Q: The target is an N-acetyltransferase from Oscillospiraceae, possibly just one domain of it.

Target sequence: MSLLAYSDGRVVGRIDSAVIASRFDGSKKAYLDWICVLKSYRHKGVAQKLMGALRRALKEEGIDTLVGLTASNGEAQSFYKSVPNSIMRDTGIWIDIS

Starting nanobody, numbered sequentially like the target: QVQLVESGGGLVQAGGSLRLSCAASGSISNIYYMGWYRQAPGKQRELVAVIDRRGKTLYADSVEGRSTISSDNAKNTVYLQLSSLKPEDTAVYYCNAGVNLGTDIEILRLYWGQGTQVTVSS

Predicted starting complex, target first:
């Protein structure tokens, strides 16, 4: 599921997620792939609006879980802490398959 | 909630023409734009043309003068007429739609078709 934020006649931000069905029980979760906002439009609530719209669209499709790996920087951490019902639970790992 | 079905792809000789069609169905009342992208093997997906509900069009430089996008709003269908086709136009052509979610800023949800193959032989 991909959403664009559009302002002043152009794209100013985007959010992308992948919906994956469990091979075990068929339950669906969304996985956050990418979120970005044009530098000149940062700190204007664009990322929050994109996240809110994604959460609403997922809810309408009966998907109740969104999972993402968060960047460690303070701005990213503050953003994710501001998302309603967010919980920092598990540690992510990166495995290079080479 | 929106389904896009492409048709009109196929094999054509260089210098020939094709007309691609994309029919939209489902929750289509809030479609903001429709358009076409293409992807050749080993390359990134690229814009070809888009048209909005008011009929405003945008074309990629690579197809300008050789392509026409048009719409039939009564059928929720867009067409891409390709002419003077070259072997480098060989790609899978994808229909795309942006649907307005009705927020306090314009947020578009993107939908994609499965693609239609266009092959231009020399």
């Amino acid at each position: 599921m991909s959403l664009l934020a559009y302002s002043d006649g152009r794209v100013v931000g985007r959010i992308d997620s992948a919906v994956i069905a469990s091979r075990f029980d068929g339950s669906k979760k969304a996985y956050l792939d990418w979120i970005c906002v044009l530098k000149s439009y940062r700190h204007k609530g664009v990322a929050q609006k994109l996240m809110g719209a994604l959460r609403r669209a997922l809810k309408e499709e009966g998907i109740d879980t969104l999972v993402g790996l968060t960047a460690s920087n303070g701005e990213a951490q503050s953003f994710y802490k501001s998302v309603p019902n967010s919980i920092m639970r598990d540690t992510g790992i990166w495995i290079d398959i080479s | 909630q929106v389904q896009l079905v492409e048709s009109g792809g196929g094999l054509v000789q260089a210098g020939g023409s094709l007309r691609l069609s994309c029919a939209a169905s489902g929750s289509i009342s809030n479609i903001y734009y429709m358009g076409w992208y293409r992807q050749a093997p080993g390359k990134q997906r690229e814009l070809v043309a888009v048209i909005d509900r008011r009929g405003k069009t945008l074309y990629a430089d690579s197809v300008e003068g050789r392509s026409t996008i048009s719409s039939d709003n009564a059928k929720n269908t867009v067409y891409l007429q390709l002419s003077s086709l070259k072997p480098e136009d060989t790609a899978v052509y994808y229909c795309n739609a942006g649907v307005n979610l009705g927020t306090d800023i314009e947020i578009l949800r993107l939908y994609w078709g499965q693609g239609t193959q266009v092959t231009v032989s020399s």

A: Every structure and binding outcome here comes from computation, with nothing measured.

Q: What does D104A/I105Y/I107V/R109Y do in the binder's CDR3 loop? Asp104 grazes target Lys49, and Ile105 has no steady contact. Ile107 packs against target Leu3, Ala5, Leu50 and Ala53, while Arg109 lies on Met1 and Leu3 and forms a salt bridge with Glu61.

A: Predicted affinity is far lower, so the starting nanobody remains the parent sequence. No reliable pose emerges. Shortening Ile107 may underfill a hydrophobic patch, but no swap is tested alone.

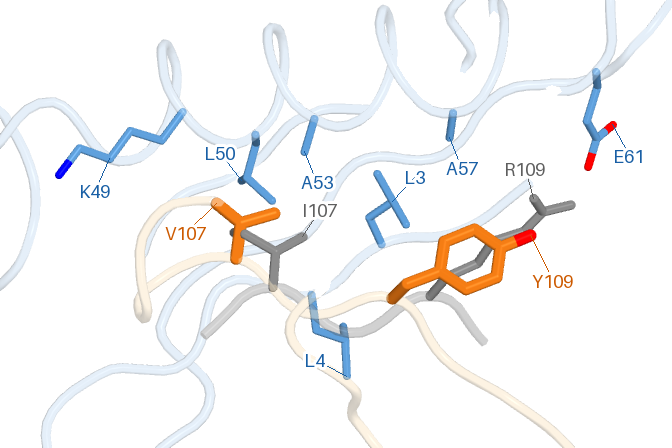
I107V and R109Y near target Leu3, Leu50, Ala53 and Glu61, with old side chains gray, new ones orange and target residues blue. The close-ups each come from a single predicted structure, whose polar contacts are dashed; the description keeps to bonds found in a majority of the models.

Q: And L101Y/I105L/R109L/L110Q, also in CDR3? Leu101 touches target Leu3, and Leu110 rests on target Ser2 and Leu4, pairing backbones with Ser2. Ile105 and Arg109 sit as before.

A: This is a better predicted binder and becomes the parent sequence. Tyr101 covers the target helix at Ala53, Arg56, Ala57 and Glu60, with a hydrogen bond to Glu60 and a backbone one to Arg56. Leu105 reaches target Ala5, Val46 and Lys49. Leu109 keeps the packing without the salt bridge, and Gln110 keeps its predecessor's contacts. The added helix coverage probably helps, though the swaps share the credit.

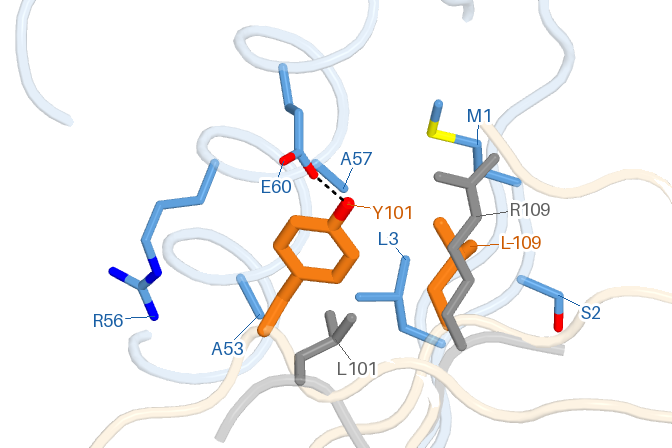
L101Y and R109L beside target Met1, Leu3, Arg56 and Glu60.

Q: How does Y101N/L108F/L109E/Y111N fare? Tyr101 holds that helix, and Leu108 pairs backbones with target Leu4 and leans on Tyr6. Leu109 covers target Met1 and Leu3, and Tyr111 brushes Glu61.

A: It ranks far lower and is dropped. The model finds no convincing placement. Losing the ring at 101 and putting a charge against nonpolar target residues at 109 are both plausible causes.

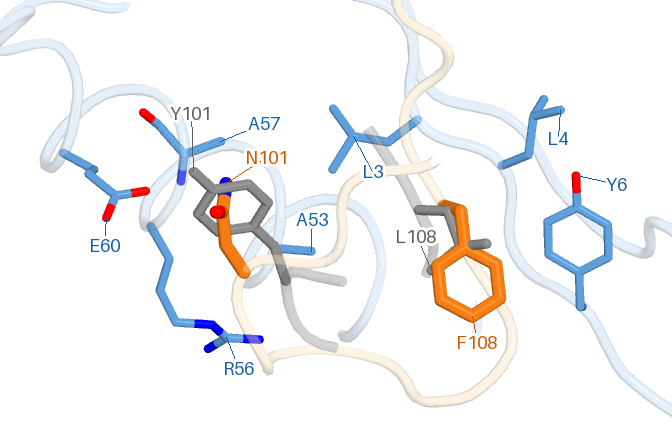
Y101N and L108F, laid onto the earlier design's pose, near target Leu4, Tyr6, Arg56 and Glu60.

Q: What about Y101F alone, removing the hydroxyl from the ring that contacts target Ala53, Arg56, Ala57 and Glu60?

A: Predicted affinity is essentially unchanged, and Tyr101 stays. Phenylalanine keeps the packing and the backbone bond to target Arg56, losing only the hydrogen bond to Glu60. The ring therefore seems to matter more than its hydroxyl.

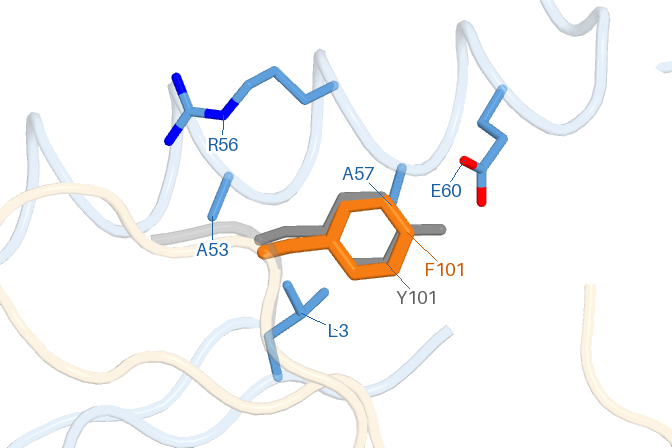
Y101F against target Ala53, Arg56, Ala57 and Glu60.

Q: Next is G102N/L105F/I107V/L108T. Gly102 skims target Ala53 and Arg56, and Leu105 touches Ala5, Val46 and Lys49. Ile107 nestles among target Leu3, Ala5, Lys49, Leu50 and Ala53, while Leu108 meets Leu4 and Tyr6.

A: The modelled interaction gets much weaker, and the swaps are discarded. With no trustworthy pose, the cause is uncertain. Valine at 107 again appears in a large loss, but extra bulk at 102 or 105 could also be responsible.

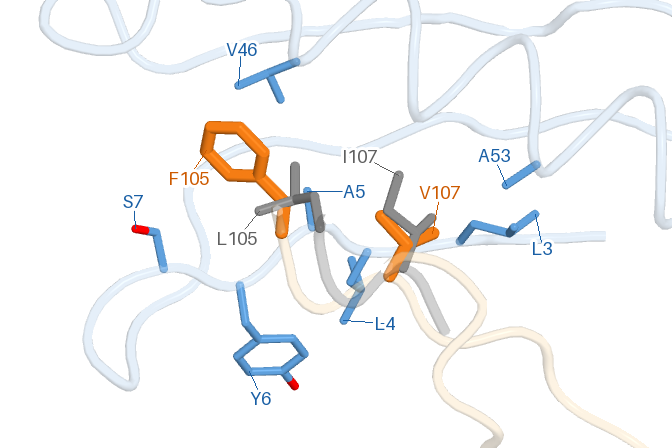
I107V and L105F near target Leu3, Ala5, Val46 and Ala53.

Q: Binder Asp104 now packs against target Lys49 and forms a salt bridge with it. What happens with D104L?

A: That makes a poorer predicted binder, so Asp104 remains. Leucine finds no lasting contact. A purely hydrocarbon side chain probably makes a poor partner for the lysine's charged tip.

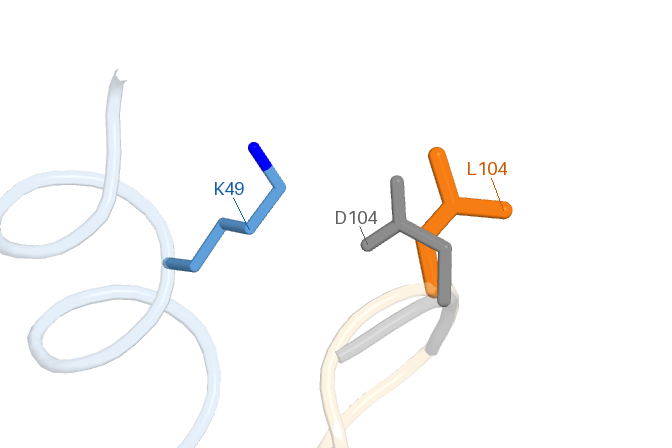
D104L beside target Lys49.

Q: And L108F by itself, where the binder's leucine bonds to the backbone of target Leu4 and lies against Tyr6?

A: It ranks about level, and the parent sequence keeps leucine. Phenylalanine makes the same contacts, so the ring apparently fits without adding anything. This swap alone is unlikely to explain the loss in the earlier design containing it.

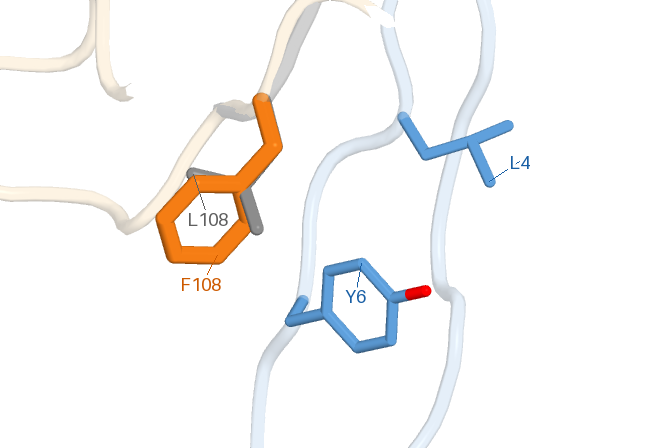
L108F next to target Leu4 and Tyr6.

Q: In the parent sequence, Glu106 meets target Tyr6 only through a hydrogen bond between backbones. What does E106L do?

A: The modelled interaction gets stronger, and Leu106 is carried forward. It keeps that bond and also packs against Tyr6, whose aromatic face plausibly suits leucine better than a carboxylate. Elsewhere, binder Gln1 gains a backbone bond to target Glu60 and Tyr101 reaches Leu3, while Gln110 loses its bond to Ser2 and contact with Leu4.

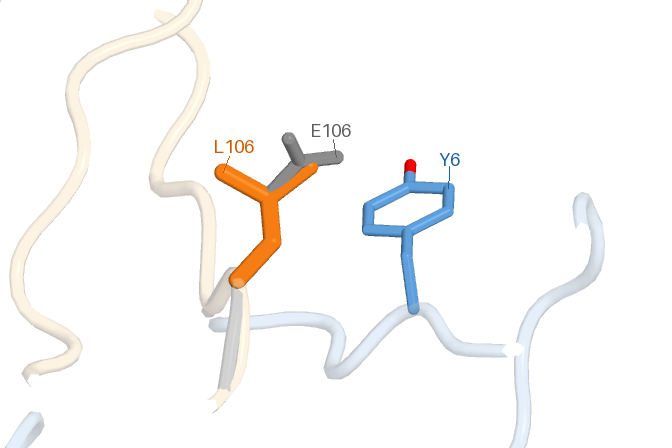
E106L alongside target Tyr6.

Q: What about D104Q, at the aspartate that packs and pairs charges with target Lys49?

A: There is no real change in predicted affinity, and Asp104 is retained. Glutamine still rests against Lys49, without a salt bridge. Taken with the leucine result, this suggests that a polar residue that stays in contact is enough.

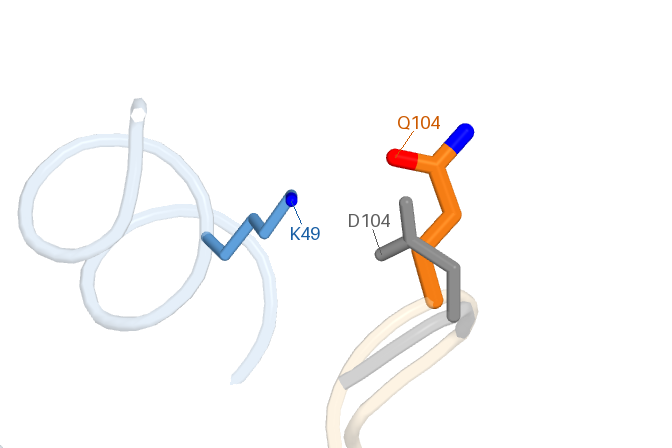
D104Q beside target Lys49.

Q: How does Y101S do? Tyr101 currently spans target Leu3, Ala53, Arg56, Ala57 and Glu60.

A: The design is a much poorer predicted binder and is set aside. Serine only grazes target Leu3, Ala53 and Arg56. Binder Asp104 also loses its packing on Lys49, and Gln1 its bond to Glu60. Binder Tyr33 gains a bond to Tyr6 and Gln110 regains one to Ser2, but these apparently cannot replace the ring's broad coverage.

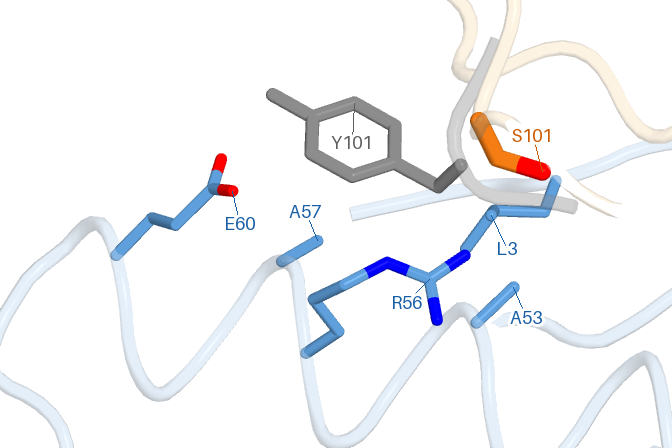
Y101S facing target Leu3, Ala53, Arg56 and Glu60.

Q: Now S27Y/G102E/T103E/I107W. Ser27, in CDR1, touches target Glu60, while Gly102 and Thr103 sit at the fringe of Arg56, with Gly102 also near Ala53. Ile107 fills the patch between the target's strand and helix.

A: Predicted affinity falls sharply, and none of these is kept. The binder has no dependable pose. Tryptophan may be too large for that patch, though the other swaps cloud the explanation.

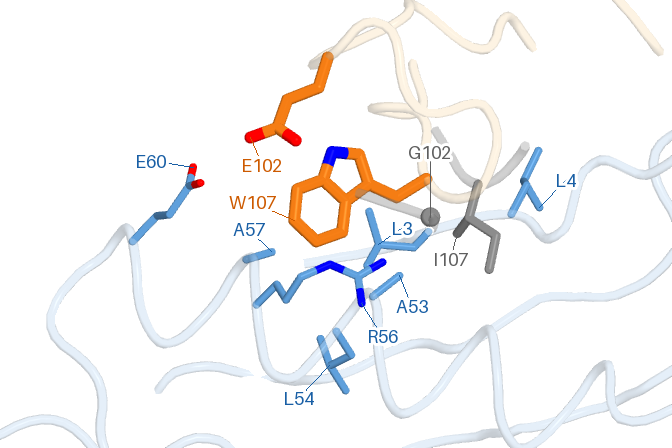
I107W and G102E near target Leu3, Ala53, Arg56 and Glu60.

Q: What comes of L108W, at the leucine that pairs with target Leu4 and touches Tyr6?

A: It ranks far below the parent sequence, which stands. Tryptophan keeps both interactions and even adds packing on Leu4, so the contacts don't explain the loss. Since phenylalanine is tolerated, the larger ring system may exceed a size limit.

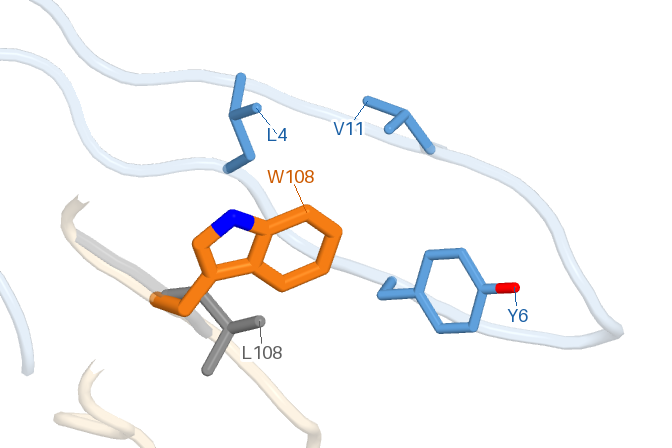
L108W among target Leu4, Tyr6 and Val11.

Q: And L105M, where the binder's leucine sits against target Ala5, Val46 and Lys49?

A: The modelled interaction holds about steady, so Leu105 stays. Methionine touches the same residues, suggesting that either medium-sized hydrophobic side chain serves.

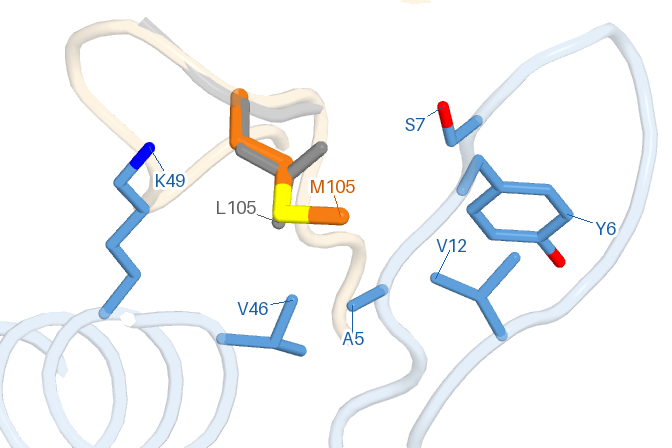
L105M near target Ala5, Val46 and Lys49.

Q: How about G102E/L106G/L108N/L109I? Gly102 lightly meets target Ala53 and Arg56. Leu106 and Leu108 pair with the target strand and both touch Tyr6, while Leu109 covers Met1 and Leu3.

A: This is a far poorer predicted binder and goes no further. No credible pose is found. Glycine and asparagine remove hydrophobic cover from Tyr6 and may loosen the strand pairing, but their effects can't be separated from the rest.

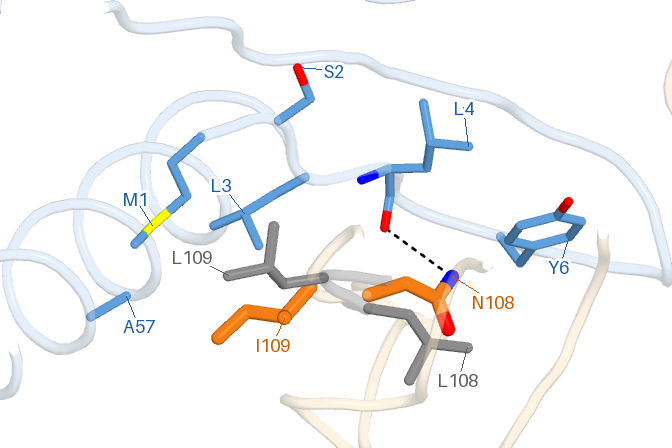
L108N and L109I along target Met1, Leu3, Leu4 and Tyr6.

Q: What if Y101L restores the starting residue, replacing the tyrosine that lies across target Leu3 and the helix from Ala53 to Glu60?

A: Predicted affinity is lower, and tyrosine is kept. Leucine retains only the backbone bond to target Arg56. Binder Gln110 regains its hold on Ser2 and Leu4, but Asp104 loses its packing on Lys49 and Gln1 its bond to Glu60. Hydrophobicity alone seems insufficient here without a broad, flat ring.

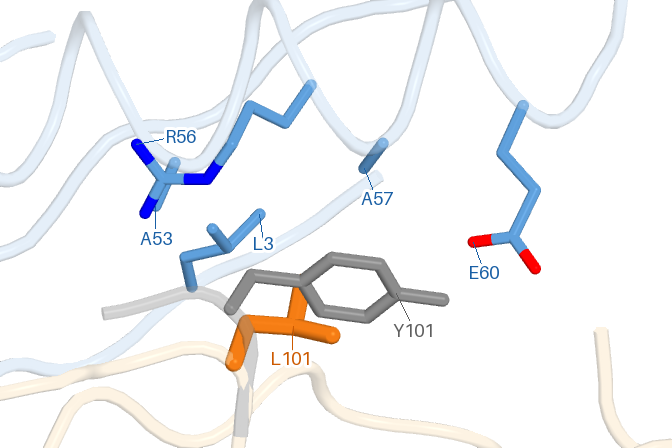
Y101L opposite target Ala53, Arg56, Ala57 and Glu60.

Q: Binder Tyr33, in CDR1, has no consistent contact with the target. What does Y33N do?

A: The design ranks higher and becomes the parent sequence. Asn33 has no steady contact either. Binder Gln110 recovers its backbone bond to target Ser2 and packing on Leu4, Gln1 trades its bond to Glu60 for one to Glu61, and Tyr101 leaves Leu3. The effect may be indirect, through how CDR3 sits, but the contacts don't settle it.

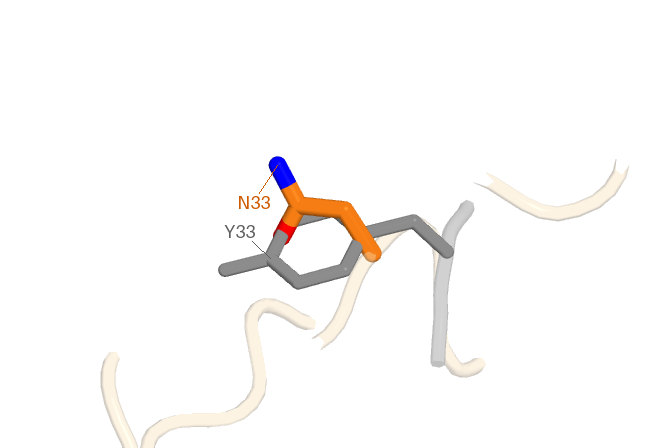
Y33N, with no target residue close enough to be drawn.

Q: And Y101K/T103Q/D104E/L106Y? Tyr101 covers the target helix, Thr103 brushes Arg56, Asp104 packs and pairs charges with Lys49, and Leu106 bonds to and leans on Tyr6.

A: The modelled interaction weakens greatly, and the parent sequence is unchanged. Lys101 touches target Leu3, keeps the backbone bond to Arg56 and forms a salt bridge with Glu60, but loses the helix packing. Gln103 still only brushes Arg56. Glu104 keeps the salt bridge and Tyr106 the backbone bond, yet neither packs against its partner. Together, this suggests that charge pairing cannot make up for lost surface contact.

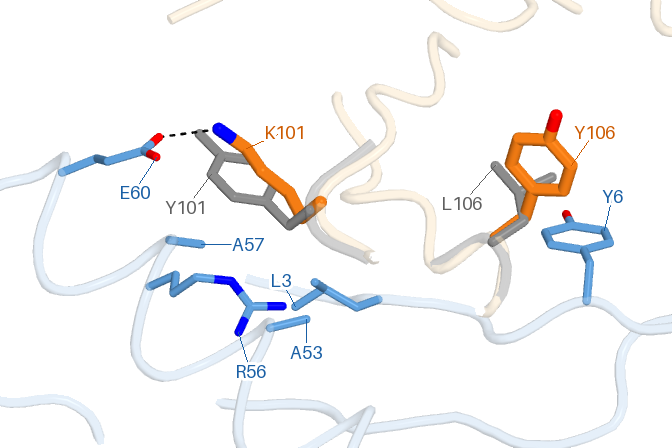
Y101K and L106Y near target Leu3, Tyr6, Arg56 and Glu60.

Q: Which design is best overall?

A: The one carrying Y33N/L101Y/I105L/E106L/R109L/L110Q. Its predicted affinity is far higher than the starting nanobody's, and its interface is modelled with confidence.

Final sequence: QVQLVESGGGLVQAGGSLRLSCAASGSISNIYNMGWYRQAPGKQRELVAVIDRRGKTLYADSVEGRSTISSDNAKNTVYLQLSSLKPEDTAVYYCNAGVNYGTDLLILLQYWGQGTQVTVSS

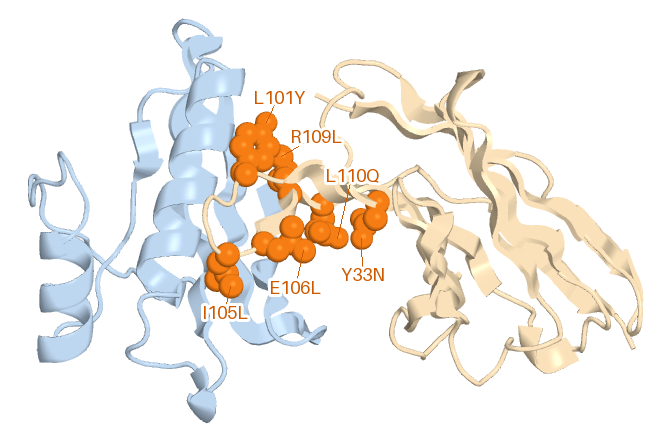
The whole final complex, with the target pale blue, the binder pale orange and side chains that differ from the start as orange spheres.

Q: What does this target want from a binder?

A: The predictions favor a CDR3 that runs along the target's first strand, with binder positions 106, 108 and 110 bonding to the backbones of Tyr6, Leu4 and Ser2, while its side chains also cover the neighboring helix.

On the binder, they favor an aromatic ring at 101, a polar residue at 104 facing target Lys49, leucine or methionine at 105, leucine at 106, and leucine or phenylalanine at 108. Ile107 and Leu109 supply hydrophobic packing around target Leu3, though neither position is changed alone. Asparagine is preferred over tyrosine at 33, for unclear reasons.

The predictions disfavor small or nonaromatic residues at 101, leucine at 104 and tryptophan at 108. They also suggest caution with Ile107, since every design that replaces it, always alongside other swaps, loses a reliable pose.